# Fitting a minibinder to an arginine-rich face of Ribonuclease R

The surface that the binder covered on Ribonuclease R, from Gammaproteobacteria, was largely one helix lined with arginines, flanked by a further arginine and a loop bearing a tyrosine. Arginine can pair with carboxylates, donate hydrogen bonds and offer a long stem to pack against.

Target sequence: MSKDPFQEREAEKYENPIPSREFILAHLEKREKPASREELAAEMNIQGDEQLEALRRRLRAMERDGQLVFTRRQCYVLPERLDLLAR

Starting binder, 77 residues: SMDRKIALKVAKESLEEFKELLKNGGTDKEIDEVLDKMYAKIPEKYKEGVNNIEEQPGGLKSIIKAAEKFIEELKNQ

Predicted starting complex, target first:
Amino acid sequence: MSKDPFQEREAEKYENPIPSREFILAHLEKREKPASREELAAEMNIQGDEQLEALRRRLRAMERDGQLVFTRRQCYVLPERLDLLAR
Amino acid sequence: SMDRKIALKVAKESLEEFKELLKNGGTDKEIDEVLDKMYAKIPEKYKEGVNNIEEQPGGLKSIIKAAEKFIEELKNQ
């Protein structure tokens, strides 16, 4: 698992931080295919009830800000990749 | 400024809603609804503060603590 370059900023804001928004976006870019919340947690090694709930809320906030799209298959995808999913 | 005053009013209203949910055993969906309402009402300049509150690890007590901190930060600007 690659390092989150924003890990220090996250630790300043939050106890027990999860990966930053920037790291999650970079992960989805490298992944190419949509990912469920469970897949993201496993791939980024997010464990613990508090951390998993934080991931849920972060993904929710990222979607609200327009950084992610939540698909009918309950997966997250970068907005620029929506036309690939229409296939 | 007017945006700061609006943000304070919205944050205090949302804090009271979070506290009521804690008292009554609110669900994740109800908490999400308060966060969405807060985000919609708060001026753009302060919307990151709502995201910081939402993205706190932990439960409703942690959200309340983050909301109280946000209010204090707004008062001190």

In the starting model, the binder's helix 2 set D32 and D36 against target R56, R60 and R64. Its helix 3 brought E54 and E55 to target R21, R57, R58, R60 and R64, and the following loop lay against target Y14.

All structures and binding effects here were computed, not measured. Each variant was built on, and compared with, the best design up to that point, called the working design. Edits always name binder residues.

## Helices 2 and 3 along the arginines

The L35V variant was predicted to bind more avidly than its parent, and it became the working design. On helix 2, leucine and valine alike only grazed target R64. Elsewhere, binder D28 came to rest against target R56, and binder P57 against target N16. The smaller side chain may have let the binder settle differently, since it gained no contact of its own.

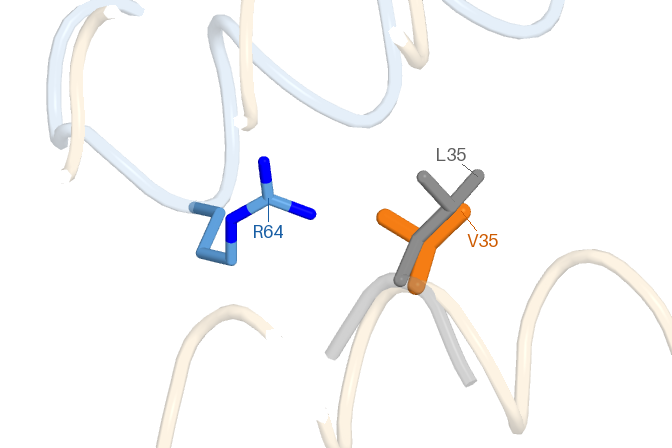
L35V beside target R64, with the old side chain in gray, the new one in orange and the target's residues in blue. Each close-up shows one of several predicted models, with close polar atoms joined by dashes; a bond that most other predictions lack is treated as absent in the text.

With D28L+D36E+N52D+Q56P, the target was expected to be held far more weakly. The model could not place this variant reliably. The edits touched both ends of the interface, including D36, which had formed salt bridges with target R60 and R64, and N52, which had hydrogen bonded to target K13. The loss could not be pinned on any one of them.

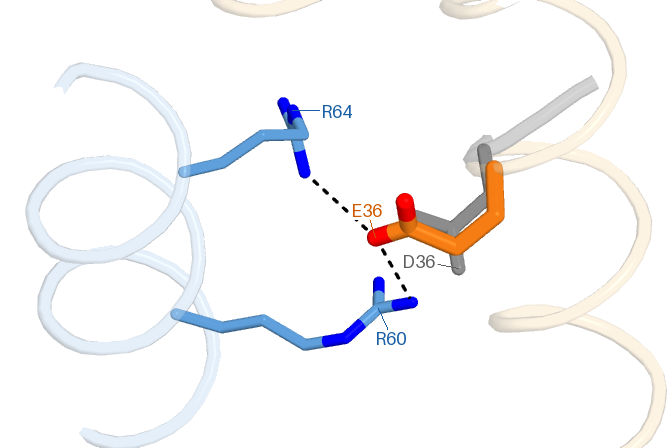
D36E with target R60 and R64.

Scoring placed E55Y+I63N far below the working design in predicted binding. No dependable bound arrangement emerged. E55 had paired with target R21 and R58 while lying against R58 and A61, and tyrosine brought bulk without the charge. On helix 4, a polar asparagine replaced the isoleucine that had leaned on target R57. Either edit could have been costly.

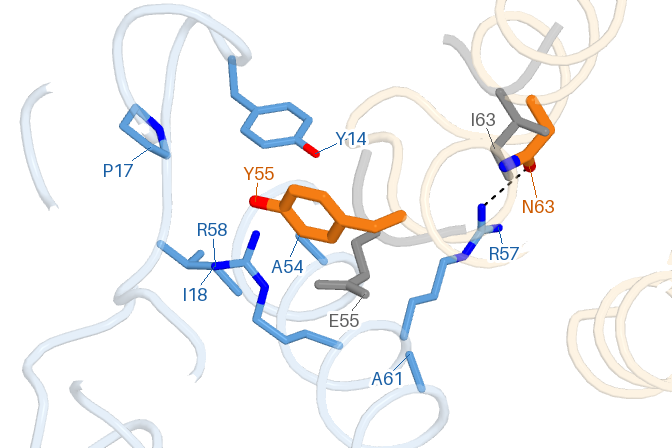
E55Y+I63N among target Y14, A54, R57, R58 and A61.

Given D28E+E54D+E55A+I63M, predicted binding dropped steeply. Again the binder's position was uncertain. Aspartate kept the charge of E54 but shortened its reach toward target R60 and R64, while alanine removed the E55 carboxylate altogether. Weakening these neighbors together was a plausible cause, though the edits at 28 and 63 could not be excluded.

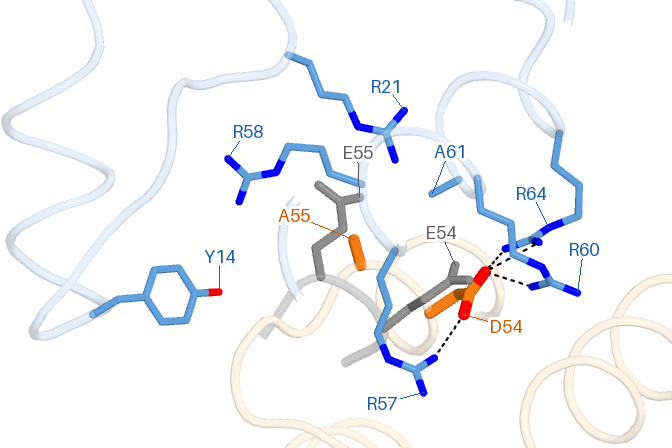
E54D+E55A facing target R21, R57, R58, R60 and R64.

## The backbone around target R57

The D36E+Q56P variant was predicted to bind far less avidly than the working design. E36 kept the salt bridges to target R60 and R64, and P56 still lay against target Y14. However, the backbone hydrogen bonds from binder positions 54 and 56 to target R57 both disappeared, and a new contact between binder I31 and that arginine evidently did not compensate. Proline restricts backbone geometry, which made it the likelier cause, although neither edit was tried alone.

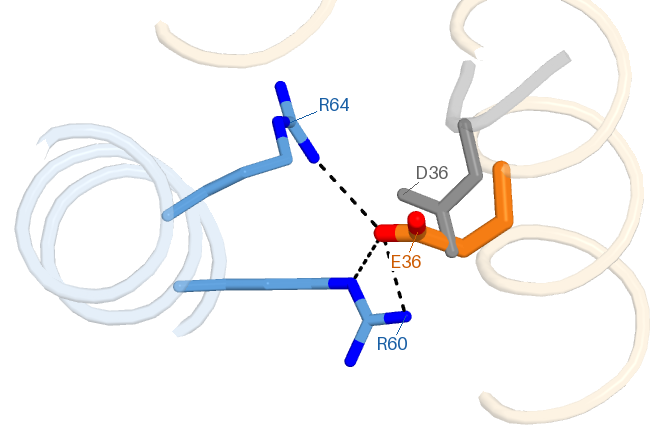
D36E next to target R60 and R64.

Had D32Q+Q56E been adopted, the predicted hold on the target would have been much weaker. The variant found no convincing placement. Glutamine removed the charge with which D32 had paired with target R56 and R60, while glutamate put a charge into the loop beside target Y14. An acid added in one place apparently could not replace an acid lost in another.

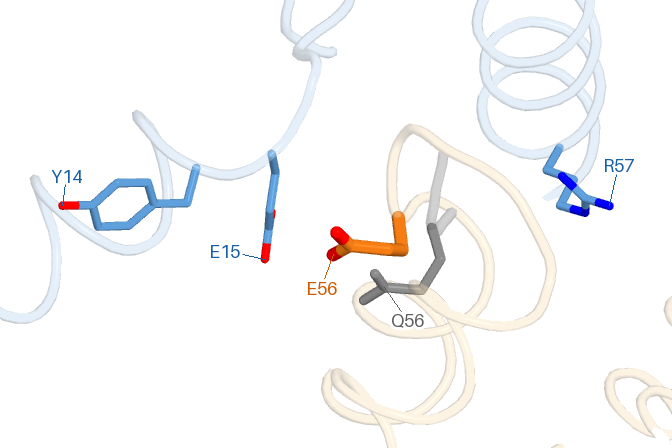
Q56E near target Y14, E15 and R57.

## Position 54 and the edges of the site

Computed binding placed D28P+E54Q above the working design, and both edits were carried forward. Q54 gave up the glutamate's salt bridges with target R60 and R64, but it hydrogen bonded to R64, kept its contacts with R57 and added packing against A61. On helix 2, proline removed a negative charge from beside target E53 and made only light contact there. Binder P57 lost its contact with target N16. Relieved repulsion or a snugger fit at 54 could have explained the gain; either way, an arginine-rich surface did not require an acid at every position.

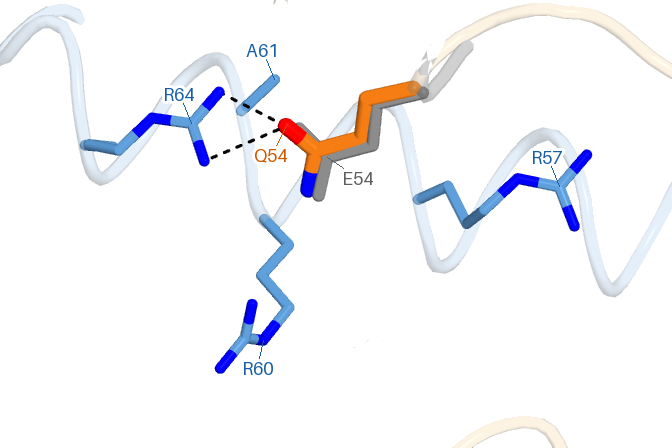
E54Q with target R57, R60, A61 and R64.

With Q54H+E55Q, modelled binding fell sharply. No trustworthy complex was obtained. Histidine put a rigid ring where the flexible glutamine had fitted against target R57 and A61. Q55 kept roughly the shape of glutamate but could not form salt bridges with target R21 and R58. Like the earlier replacements of E55, this one lost the charge and came with another edit.

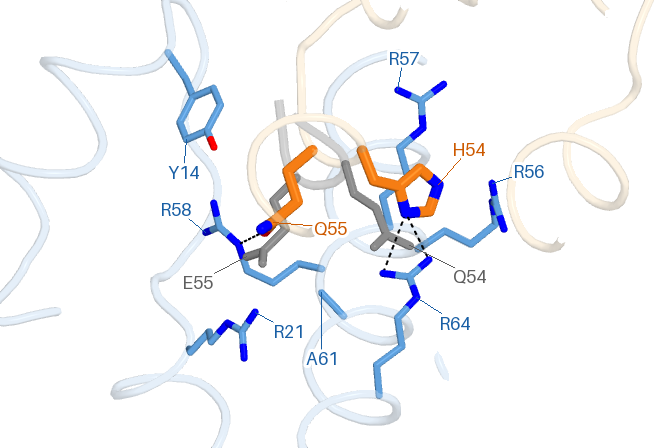
Q54H+E55Q among target R21, R57, R58, A61 and R64.

The P28D+N52V variant was expected to bind about as well as the working design, and it was not kept. Valine packed against target Y14, which N52 had by then only brushed. Binder E55 also reached Y14, and binder Q56 hydrogen bonded to the backbone of target K13. Against this, D28 restored the like charge beside target E53, and binder G58 lost its backbone hydrogen bond to target R57. Gains and losses may have cancelled.

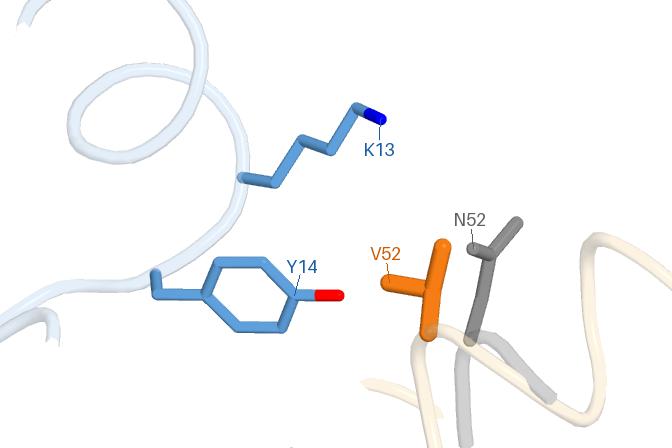
N52V beside target K13 and Y14.

Under N51K+Q54H, the target was predicted to be gripped far more loosely. The binder's location could not be established. N51, on helix 3, had hydrogen bonded to target R64 and D65, and lysine introduced a long, positive side chain near that arginine. Repulsion was plausible, but histidine at 54 had now appeared in two poor variants and was equally suspect.

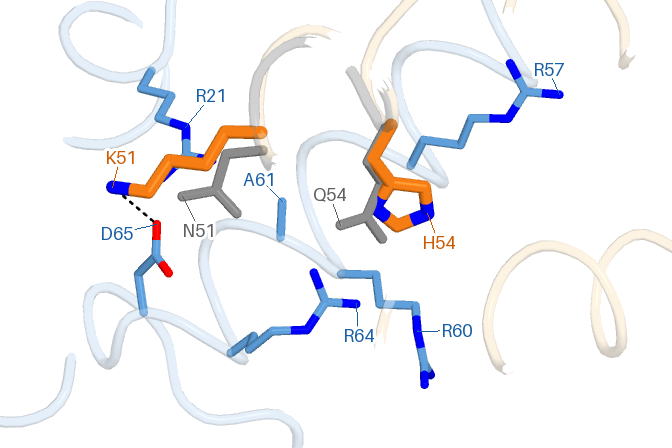
N51K+Q54H near target R57, R60, R64 and D65.

## Position 32 and the ends of the interface

Scoring put the predicted binding of D32E+P57K well beneath that of the working design. The model gave no reliable arrangement. Glutamate lengthened the acid that paired with target R56 and R60. Lysine replaced the loop proline that had nestled against target Y14 and A54, trading a compact ring for a flexible positive chain on an already basic surface.

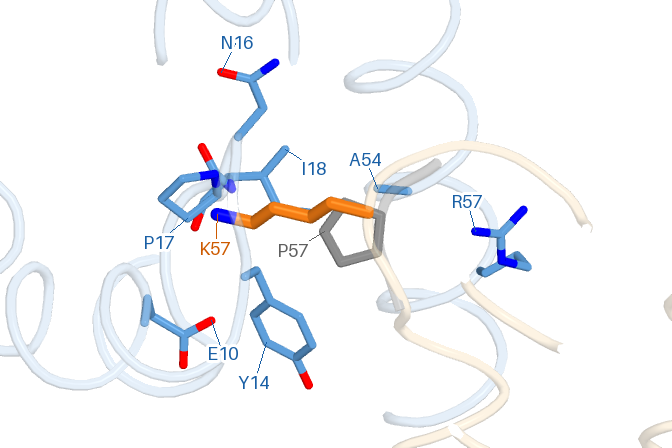
P57K near target Y14, N16, P17 and A54, with the variant laid onto the earlier design's pose.

Given D32K+Q54M, computed binding again dropped a long way. This variant also lacked a credible placement. Lysine reversed the charge facing target R56 and R60, probably turning attraction into repulsion. Methionine could offer packing at 54, but not the amide that had hydrogen bonded to target R64.

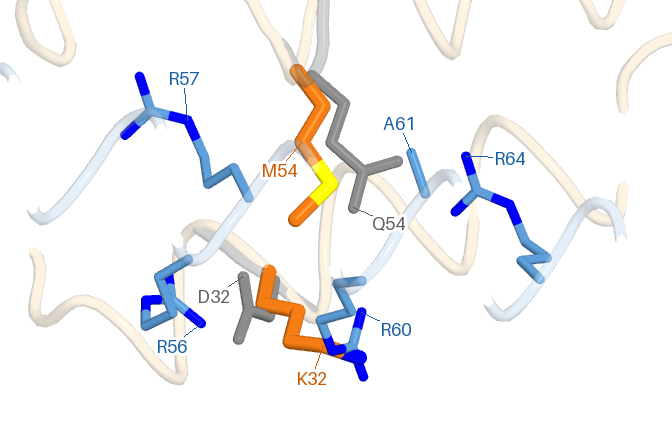
D32K+Q54M against target R56, R57, R60 and R64, with the variant laid onto the earlier design's pose.

The P28T variant was predicted to bind less avidly than the working design. Threonine, like proline, made only glancing contact with target E53 and R56, so the contacts did not explain the loss. Because the edit came alone, it did show that removing the acid was not all that mattered at 28. Proline may have suited the local backbone near the start of helix 2.

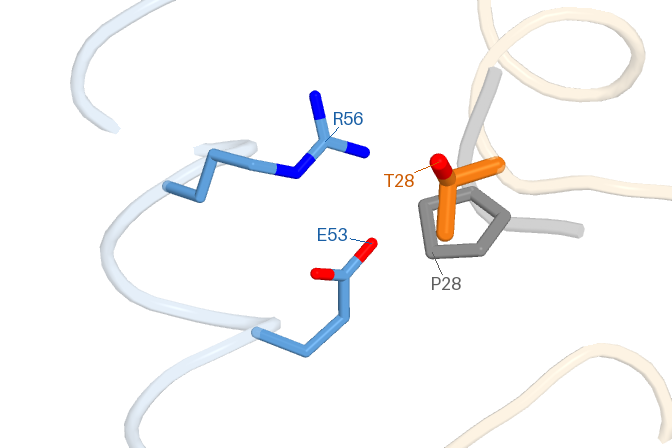
P28T beside target E53 and R56.

## The polar rim and the loop at target Y14

With N51S+Q56N+K69R+N76K, the target was expected to be held more tightly, and all four edits entered the working design. S51 kept the hydrogen bond to target R64 but lost the one to D65. N56 preserved both the packing against target Y14 and the backbone bond to target R57. Positions 69 and 76, on helix 4, had no lasting contact before or after. Binder Q54 also stopped packing against target R57, and binder P57 against target A54. The contacts left the gain unexplained, and no single edit could be credited.

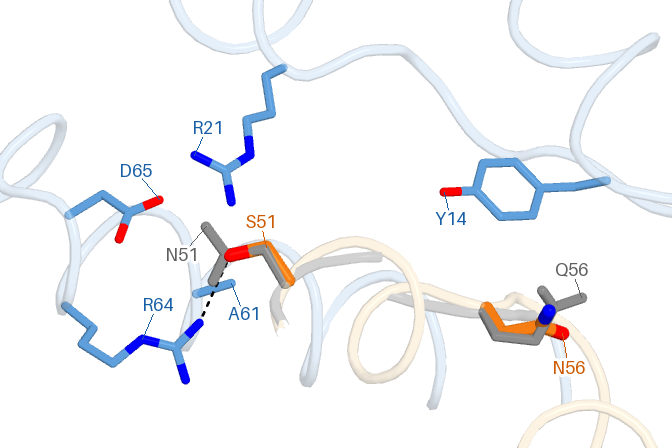
N51S+Q56N with target Y14, R64 and D65.

In predicted binding, Y39H+N56L ranked far below the working design. L56 maintained the loop's contacts with target Y14 and R57, and binder Q54 regained its packing on R57. On helix 2, histidine still lay against target R64 and now hydrogen bonded to it, but the tyrosine's bond to target D65 was gone. Since S51 no longer bonded to D65 either, losing this link may have mattered, although the leucine could have contributed.

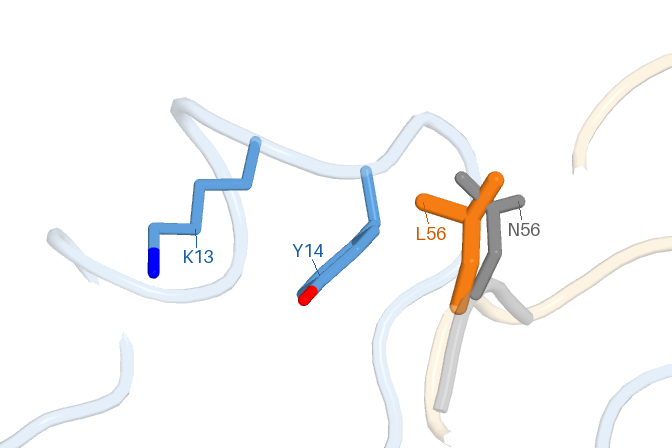
N56L beside target K13 and Y14.

## Packing from helices 2 and 4

Given P28R+V35I, modelled binding declined. Binder R28 formed a salt bridge with target E53 and packed against it and R56, but also brought its positive charge close to R56. I35 merely skimmed target R57 and R64. The repulsion may have offset the new salt bridge, or the extra bulk at 35 may have hurt, in keeping with the earlier preference for valine over leucine.

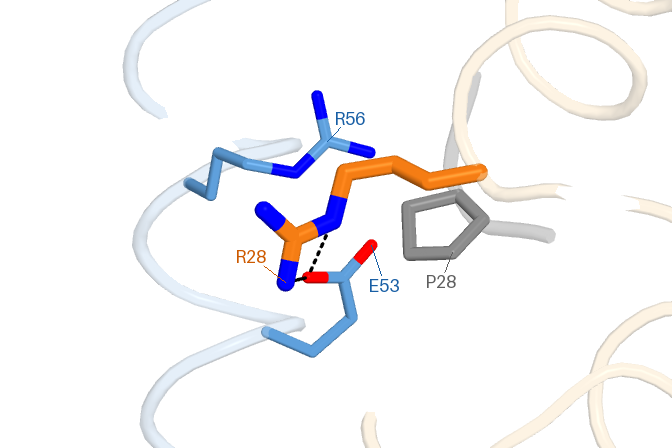
P28R with target E53 and R56.

The L21A+I63M variant was predicted to bind more avidly, and it became the working design. Methionine on helix 4 lay against target R57, which isoleucine had by then scarcely reached, and binder Q54 resumed packing on the same arginine. A flexible, nonpolar chain is well suited to an arginine's stem. Binder position 21, on helix 1, had no lasting target contact in either form, though an indirect effect remained possible. I63M had earlier appeared in a much poorer variant, where the accompanying edits may have been responsible.

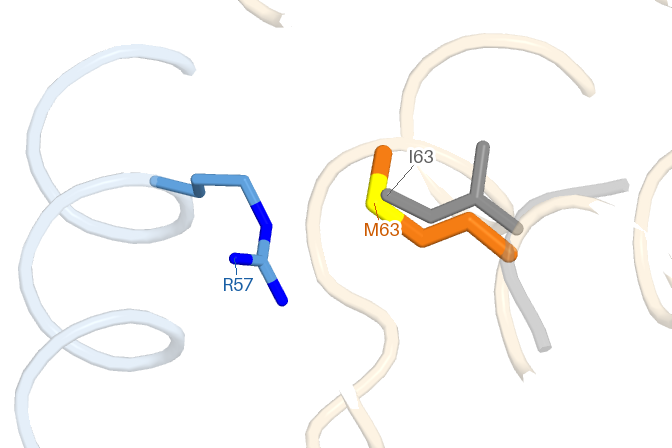
I63M next to target R57.

Had D32E+V35A been adopted, the expected hold on the target would have been far weaker. E32 retained the salt bridges with target R56 and R60. A35 lost valine's slight touch on target R64, and binder Q54 no longer packed against target A61. The longer acid or the smaller nonpolar side chain may have shifted how the helices sat, even though the charge pairing survived.

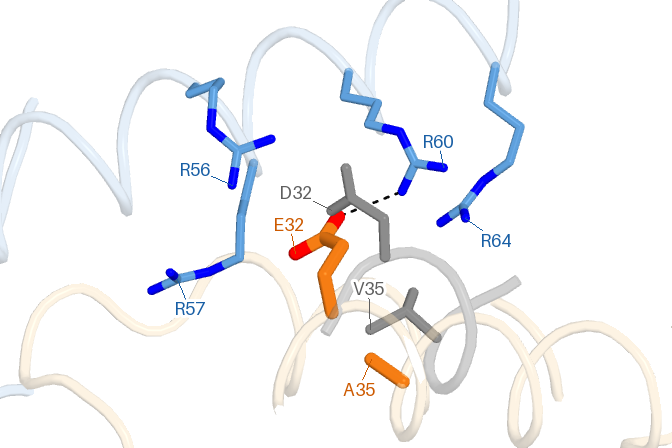
D32E+V35A facing target R56, R57, R60 and R64.

## The complete interface

The best design overall carried L21A+D28P+L35V+N51S+E54Q+Q56N+I63M+K69R+N76K. It was predicted to bind far better than the starting design, and its interface was modelled with confidence.

Final binder: SMDRKIALKVAKESLEEFKEALKNGGTPKEIDEVVDKMYAKIPEKYKEGVSNIQENPGGLKSMIKAAERFIEELKKQ

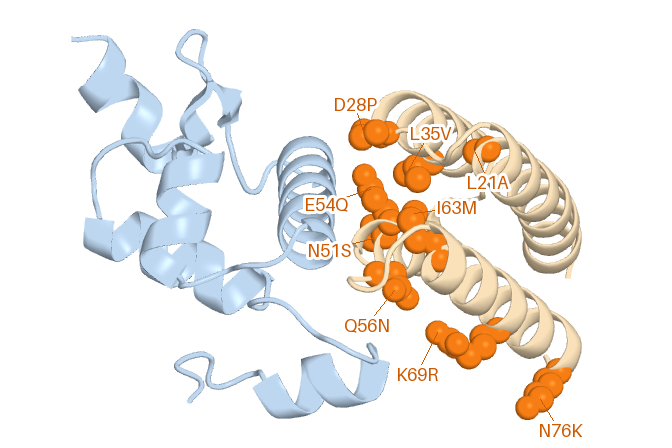
The whole final complex, with the target in pale blue, the binder in pale orange and the side chains that differ from the start as orange spheres.

## What this target wants from a binder

The predictions favored acids in particular places: binder D32 at target R56 and R60, binder D36 at R60, and binder E55 at R21 and R58. Every variant that altered one of these fared far worse, even by lengthening aspartate to glutamate, although each also carried other edits.

Around target R64, they favored neutral hydrogen-bonding side chains: glutamine at binder 54, which also packed against target R57 and A61, a small polar residue at 51, and tyrosine at 39, which reached target D65. Target R57 was best served by backbone hydrogen bonds from binder 54 and 56 and by packing from methionine at 63. In the loop, the favored design had a small amide at 56 and proline at 57, the latter lying against target Y14, N16 and P17.

The clearest single-edit preferences were valine over leucine at binder 35 and proline over threonine at 28, both at sites of only light contact. The predictions argued, mostly through combined edits, against adding positive charge opposite the arginines, removing the acids at 32 and 55, and placing histidine at 54 or proline at 56.